Mutating a nanobody against a putative mercuric reductase

The target is a putative mercuric reductase from Bacteroidota, and the sequence used here may be just one domain of it. The site takes in both ends of the chain and neighbouring stretches of strand, loop and helix.

Target sequence: MKHTYHLDGMTCSGCEAKVKEDLSKVENITEVQISKDDKQAILTMSKHVELSVLQKVDMQIKPAV

Starting nanobody (VHH) sequence: QVQLQESGGGLVQAGGSLRLSCAASGSSSSIENEGWYRQAPGKEREFVAAIDSDGDTDYADSVKGRFTISRDNAKNTVYLQMNSLKPEDTAVYYCAVQLESNPLGYYWGQGTQVTVSS

Computed backbone of the complex, before any changes:
Amino acid sequence: MKHTYHLDGMTCSGCEAKVKEDLSKVENITEVQISKDDKQAILTMSKHVELSVLQKVDMQIKPAV
Amino acid sequence: QVQLQESGGGLVQAGGSLRLSCAASGSSSSIENEGWYRQAPGKEREFVAAIDSDGDTDYADSVKGRFTISRDNAKNTVYLQMNSLKPEDTAVYYCAVQLESNPLGYYWGQGTQVTVSS
Repeated sequence: MKHTYHLDGMTCSGCEAKVKEDLSKVENITEVQISKDDKQAILTMSKHVELSVLQKVDMQIKPAV
Repeated sequence: QVQLQESGGGLVQAGGSLRLSCAASGSSSSIENEGWYRQAPGKEREFVAAIDSDGDTDYADSVKGRFTISRDNAKNTVYLQMNSLKPEDTAVYYCAVQLESNPLGYYWGQGTQVTVSS
């Protein structure tokens, strides 16, 4: 199931690749898509991963608005 | 464009039940998933429950076992059955829809207030 989050401050390709790699290591996250231009991440989860877990990877991850 | 119309919120005693409804209208585009989010004052909006096009469901840990999401495809309506309500469930509940044609965003309802008193 896909969950969309807002990414504060995501402005560079190197930042995108690092966040994508780190999020892909989180249990229950099976796919990560990042749109730097839209400042959004789409996470495919096998089970819901709490926001607090995601924020340990990157504190700039916020709920979608 | 998709329009979402929420209903069913209100004031209820702790231990009580409410059922929220979210009726979708407008575009016939395929829906990726539909769900509910909530936001209490001073807190960030949080995920509550969702149902995808295959009928698979997912829940936040804090509501698992108490809330049930379901969908009536004939009415394009998603329901959130909320049982064993607690004061910490007090929030504005938002319906959210994600379309297959634009998975980068959600369509949001206006929100419906749920208040659980002790």

Residues are numbered sequentially along each chain, not by an antibody scheme; CDR1, CDR2 and CDR3 are the nanobody's variable loops. Nothing here is measured: every structure and outcome is a prediction. Each trial makes one mutation in the baseline, the best nanobody so far.

Is the target predicted to be bound less tightly after mutating isoleucine 51 to glutamine? Yes, less tightly. Ile51, in CDR2, only grazes the target's Met1, yet the variant has no reliable pose. So faint a contact cannot explain this; perhaps a polar side chain unsettles the nanobody's own packing.

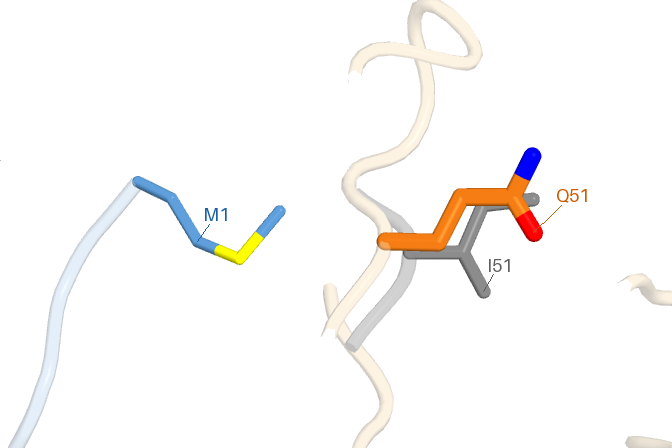
Isoleucine 51 (gray) to glutamine (orange) near the target's Met1 (blue), with the variant laid onto the baseline's pose. These views use one predicted model apiece and draw its polar contacts as dashes; the text follows the consensus of the predictions, so the two can differ.

Would the aspartate 58 to proline variant be expected to bind better or worse than the baseline? Worse. Asp58, in CDR2, lies against the target's Met1, Lys47 and His48 and hydrogen-bonds to the His48 backbone. Proline's side chain cannot make that bond, a likely reason why no convincing complex emerges.

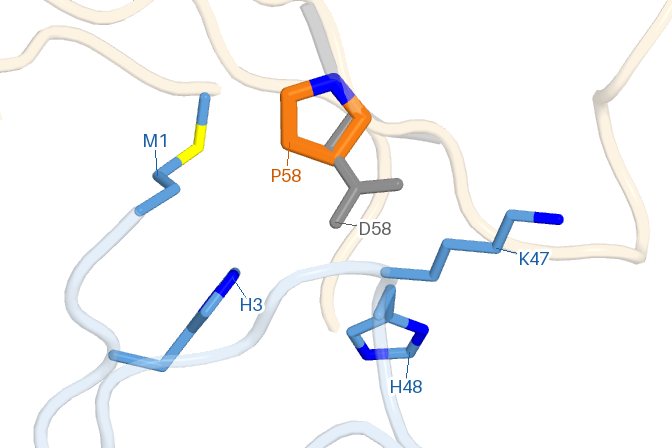
Aspartate 58 to proline, overlaid on the baseline's pose, with the target's Met1, His3, Lys47 and His48.

Does mutating asparagine 33 to methionine retain, exceed or fall short of the baseline's predicted binding? It falls short. Asn33, in CDR1, touches the target's Met1 and hydrogen-bonds to the backbone of Lys2. Methionine is longer and lacks the polar amide, and the variant cannot be placed with confidence.

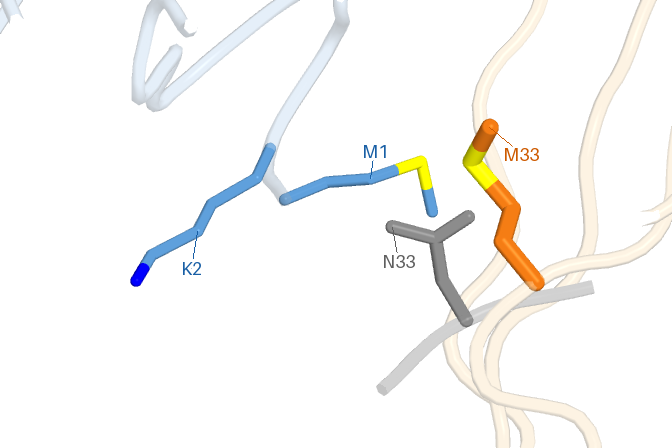
Asparagine 33 to methionine beside the target's Met1 and Lys2.

Would mutating glutamine 98 to leucine give a better predicted binder? Yes, a better one. This CDR3 position trades a hydrogen bond to the target's Thr4 for packing against Lys2. Although lysine ends in a charge, its stalk is hydrocarbon, which probably suits leucine. Leu98 joins the baseline.

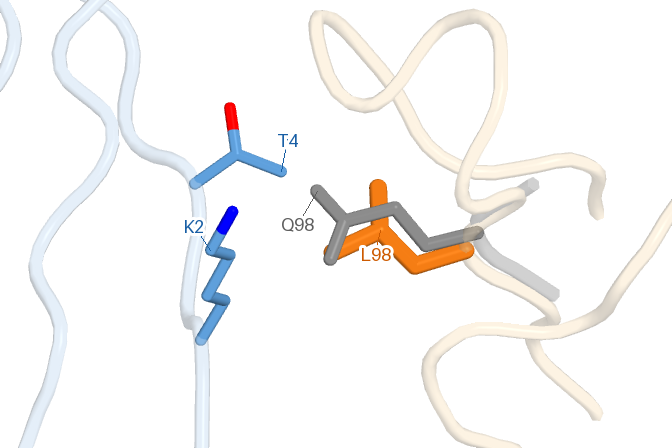
Glutamine 98 to leucine with the target's Lys2 and Thr4.

Does mutating tyrosine 106 to methionine hurt predicted binding? Yes, badly. Tyr106, in CDR3, rests on the target's Thr4 and Ala64 and hydrogen-bonds to the Thr4 backbone. Methionine offers neither a flat ring nor a hydroxyl, and the pose becomes uncertain.

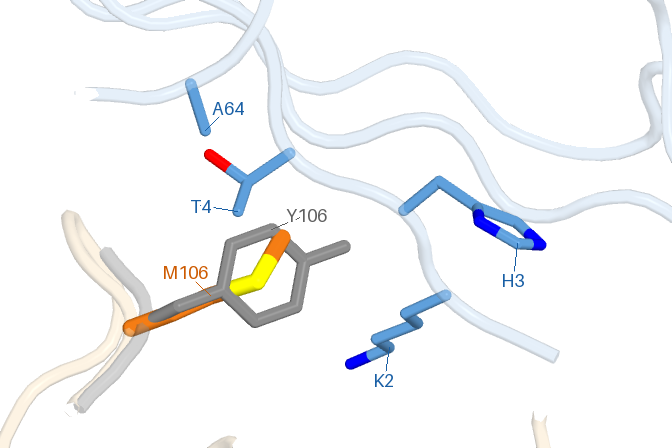
Tyrosine 106 to methionine, overlaid on the baseline's pose, with the target's Lys2, His3, Thr4 and Ala64.

What is the computed outcome of mutating asparagine 33 to aspartate? A large reduction, with no dependable pose. Aspartate has the shape of asparagine, but its charged side chain cannot donate a hydrogen bond. Methionine cannot either, which suggests that the bond to the target's Lys2 backbone needs a donor here.

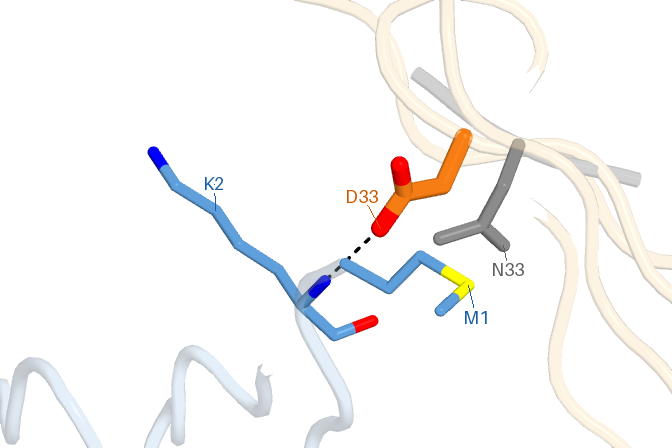
Asparagine 33 to aspartate beside the target's Met1 and Lys2.

Is the target expected to be held less tightly after mutating alanine 50 to glycine? No, about equally tightly. Without its methyl group, this CDR2 residue only brushes the target's Met1, and the nanobody's Asp52 also loses contact with Met1. That packing seems dispensable, but removing it gains nothing, so Ala50 stays.

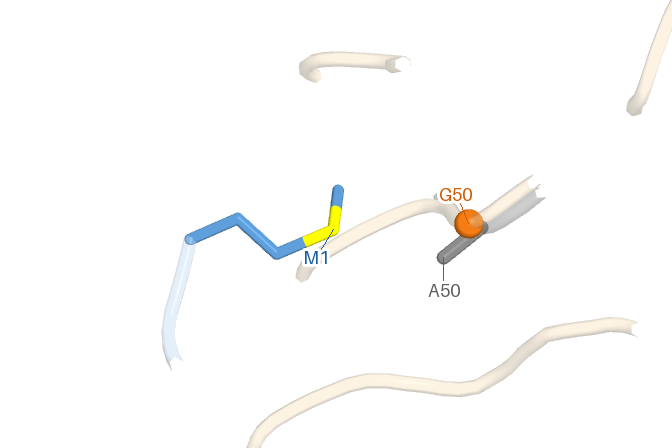
Alanine 50 to glycine next to the target's Met1.

Would the leucine 98 to asparagine variant bind better or worse in the prediction? Far worse. Leucine's contact with the target's Lys2 gives way to an unreliable pose. Asparagine is less hydrophobic than leucine and shorter than the original glutamine, so it may manage neither the packing nor the earlier bond to the target's Thr4.

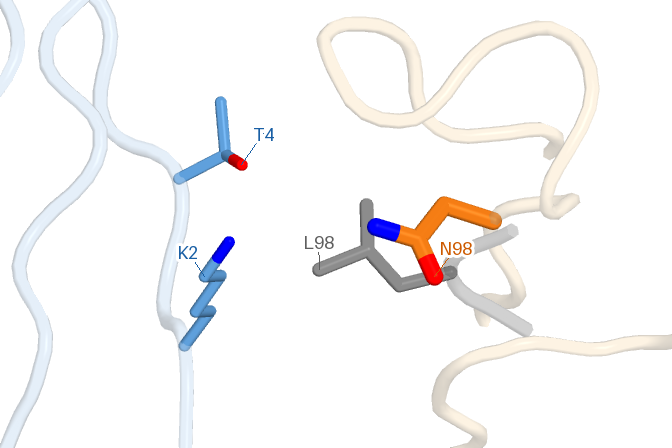
Leucine 98 to asparagine with the target's Lys2 and Thr4.

Does mutating isoleucine 51 to leucine retain, exceed or fall short of the baseline's modelled binding? It retains it. Both residues merely skim the target's Met1. Together with the glutamine result, this suggests that the position needs a hydrophobic side chain for the nanobody's own structure. The baseline keeps Ile51.

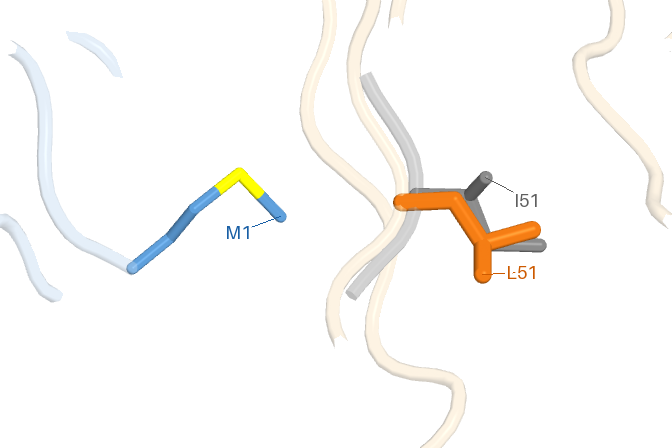
Isoleucine 51 to leucine near the target's Met1.

Would mutating aspartate 52 to proline yield a better predicted binder? No, a much worse one, without a credible pose. Asp52 lies against the target's Met1, but the glycine 50 variant loses that contact harmlessly. More likely, proline's rigid ring distorts CDR2, or the loop misses the aspartate's support.

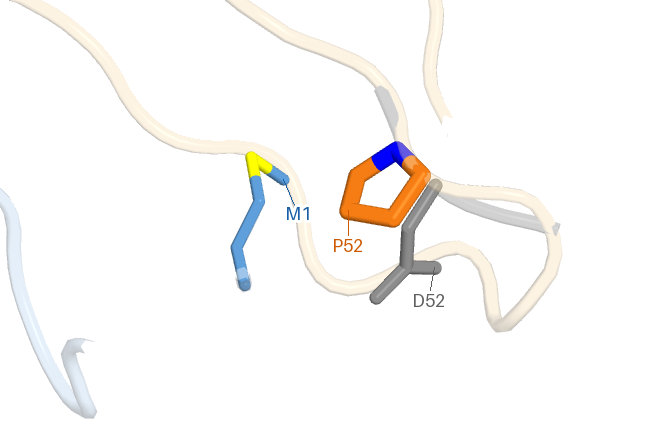
Aspartate 52 to proline, overlaid on the baseline's pose, with the target's Met1.

Is mutating proline 103 to leucine expected to hurt binding? No, it is essentially neutral. In CDR3, leucine keeps proline's contact with the target's Ile42, reaches Lys2 and makes a backbone hydrogen bond to Thr4. The nanobody's Leu104 gains packing on the target's Asp38 and Gln40, while its Trp108 loses the target's Ala64. The changes may offset each other, and Pro103 stays.

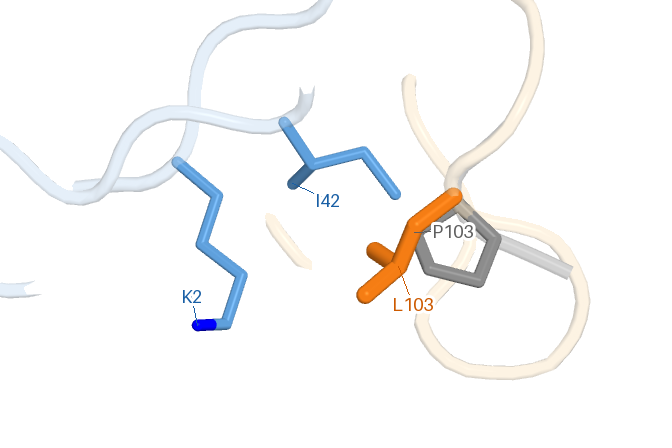
Proline 103 to leucine with the target's Lys2 and Ile42.

What is the predicted outcome of mutating glycine 105 to phenylalanine? A large improvement. Gly105, in CDR3, scarcely reaches the target's Thr4, whereas phenylalanine settles against Asp38 and Gln40. Both are polar, but a broad ring can cover their carbon atoms, probably extending the interface. Phe105 is carried forward.

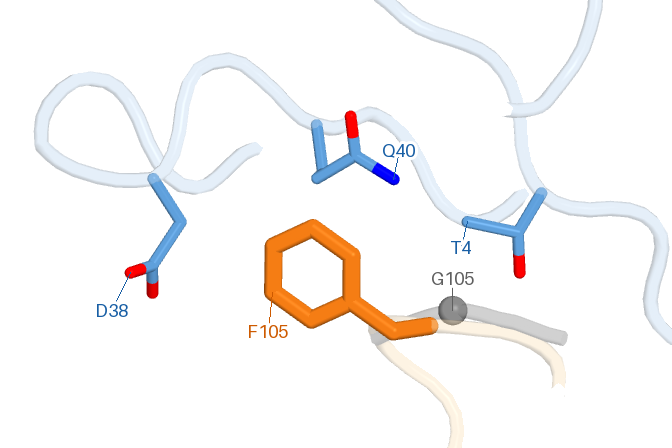
Glycine 105 to phenylalanine with the target's Thr4, Asp38 and Gln40.

Is the target predicted to be bound less tightly after mutating phenylalanine 105 to leucine? Yes, less tightly. Leucine makes no lasting contact in place of the ring's hold on the target's Asp38 and Gln40, although the nanobody's Leu104 picks up Gln40. Hydrophobicity alone seems insufficient; the ring's size and flatness probably matter.

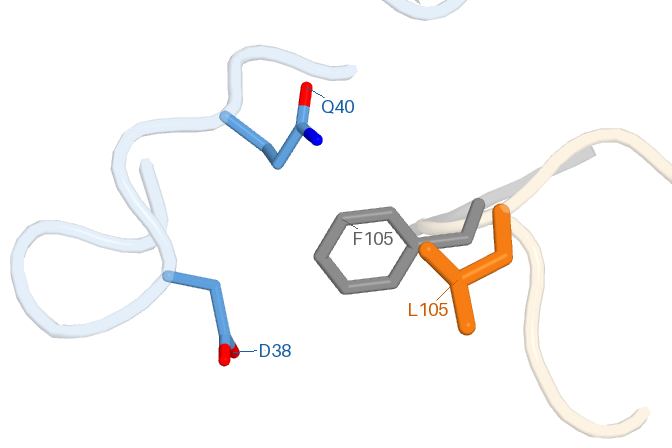
Phenylalanine 105 to leucine beside the target's Asp38 and Gln40.

Would the glutamate 34 to isoleucine variant be expected to bind better or worse than the baseline? Better. Neither residue at this CDR1 position keeps steady contact with the target, so the contacts give no explanation. Isoleucine may firm up the nanobody next to its Asn33. Ile34 enters the baseline.

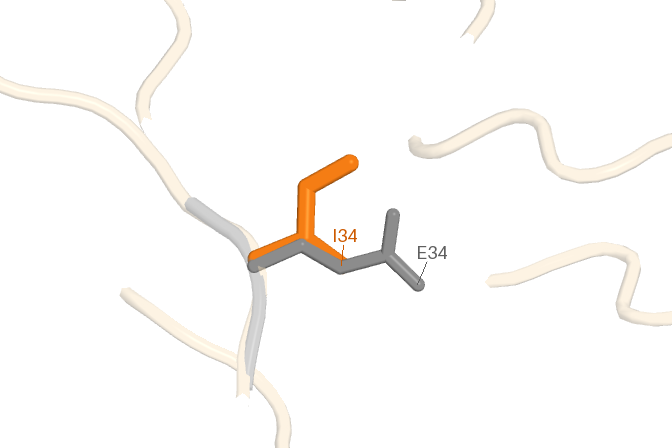
Glutamate 34 to isoleucine, with no target residue close enough to be drawn.

Does mutating proline 103 to aspartate retain, exceed or fall short of the baseline's computed binding? It falls far short. Proline sits against the target's Ile42 while its backbone hydrogen-bonds to Thr4; with aspartate, no trustworthy pose is found. A charge is probably costly against the hydrophobic isoleucine, where leucine is tolerated.

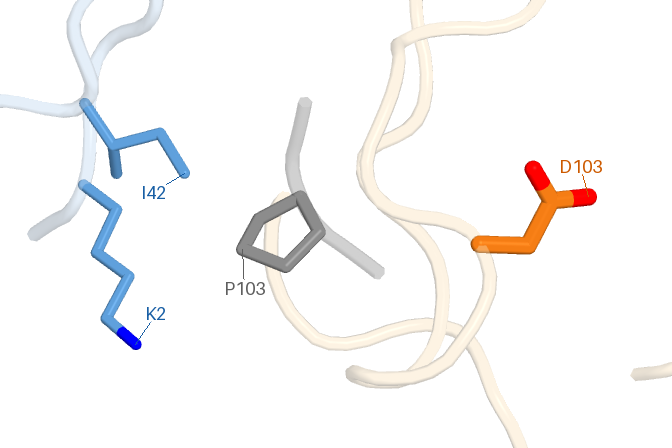
Proline 103 to aspartate, overlaid on the baseline's pose, with the target's Lys2 and Ile42.

Would mutating aspartate 58 to alanine give a better predicted binder? No, a far worse one, with an uncertain pose. In this baseline Asp58 hydrogen-bonds to the target's His3 as well as the His48 backbone, and touches Met1, Lys47 and His48. Alanine lacks proline's rigidity yet also loses, pointing to the missing carboxylate as the cause.

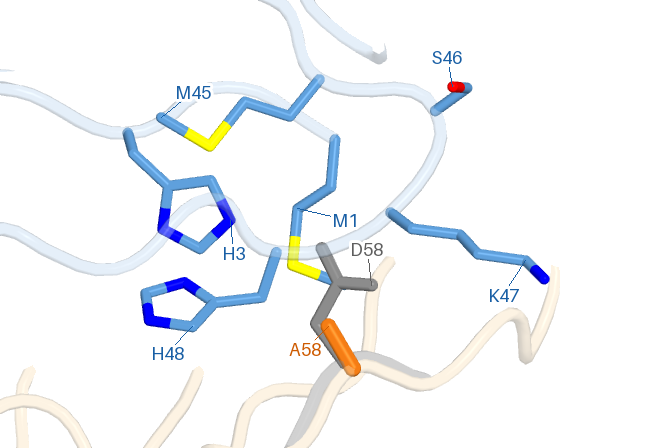
Aspartate 58 to alanine, overlaid on the baseline's pose, with nearby target residues including Met1, His3, Lys47 and His48.

Does mutating proline 103 to phenylalanine hurt modelled binding? Yes, it suffers. The contact with the target's Ile42 and the backbone bond to Thr4 both survive, and the ring adds contact with Lys2. Leucine makes the same contacts at no cost in an earlier baseline, so they do not explain the drop; the ring may be too bulky.

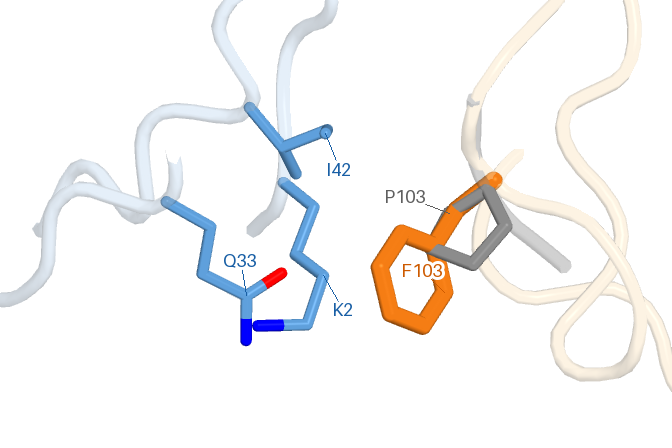
Proline 103 to phenylalanine with the target's Lys2, Gln33 and Ile42.

What is the expected outcome of mutating tyrosine 106 to arginine? A large reduction. Arginine hydrogen-bonds to the target's Thr4 and Lys2 backbone, but gives up tyrosine's packing on Thr4 and Ala64. The nanobody's Leu98 also loses the target's Lys2, and Pro103 loses its bond to Thr4. As with methionine, a flexible chain seems a poor substitute for the ring, even when it makes hydrogen bonds.

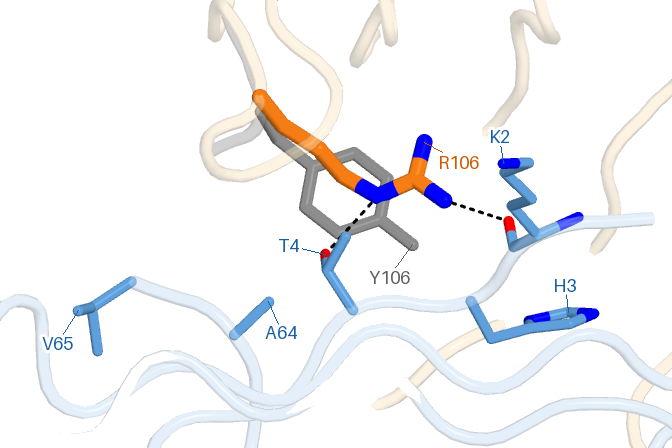
Tyrosine 106 to arginine with the target's Lys2, His3, Thr4, Ala64 and Val65.

The best design overall carries three mutations: glutamate 34 to isoleucine, glutamine 98 to leucine and glycine 105 to phenylalanine. It is predicted to bind far better than the starting nanobody, with a confidently modelled interface.

Final sequence: QVQLQESGGGLVQAGGSLRLSCAASGSSSSIENIGWYRQAPGKEREFVAAIDSDGDTDYADSVKGRFTISRDNAKNTVYLQMNSLKPEDTAVYYCAVLLESNPLFYYWGQGTQVTVSS

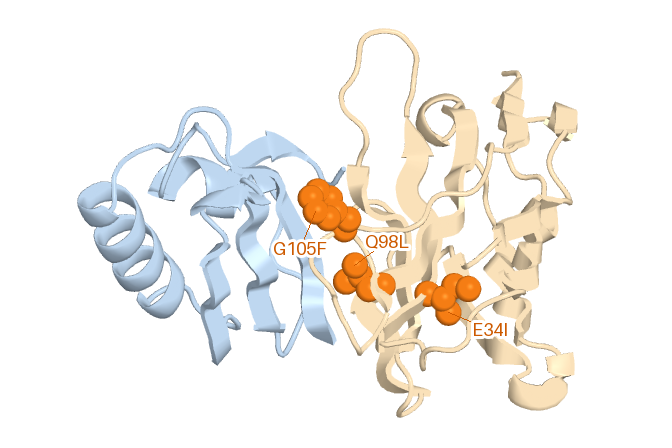
The whole final complex, with the target in pale blue, the nanobody in pale orange and the side chains that differ from the start as orange spheres.

The predictions favor a binder that grips the target's first strand and covers the surface on either side. Two polar side chains appear to anchor it: the nanobody's Asn33, bonded to the target's Lys2 backbone, and its Asp58, bonded to the target's His3 and His48 backbone. The nanobody's framework adds contacts that these trials leave untested, including Phe47 on the same histidines and Trp108 on the target's Ala64 and Val65.

In CDR3, the predictions favor well-fitted packing: leucine at 98 against the target's Lys2, a modest nonpolar residue at 103 against Ile42, phenylalanine at 105 over Asp38 and Gln40, and tyrosine at 106 on Thr4 and Ala64. Positions with little or no target contact count too, with isoleucine preferred at 34 and isoleucine or leucine at 51.

The changes to avoid, by these predictions, are removing either polar anchor, replacing either ring at 105 or 106 with a non-aromatic chain, and placing glutamine at 51, proline at 52, asparagine at 98, or an acidic or bulky aromatic residue at 103.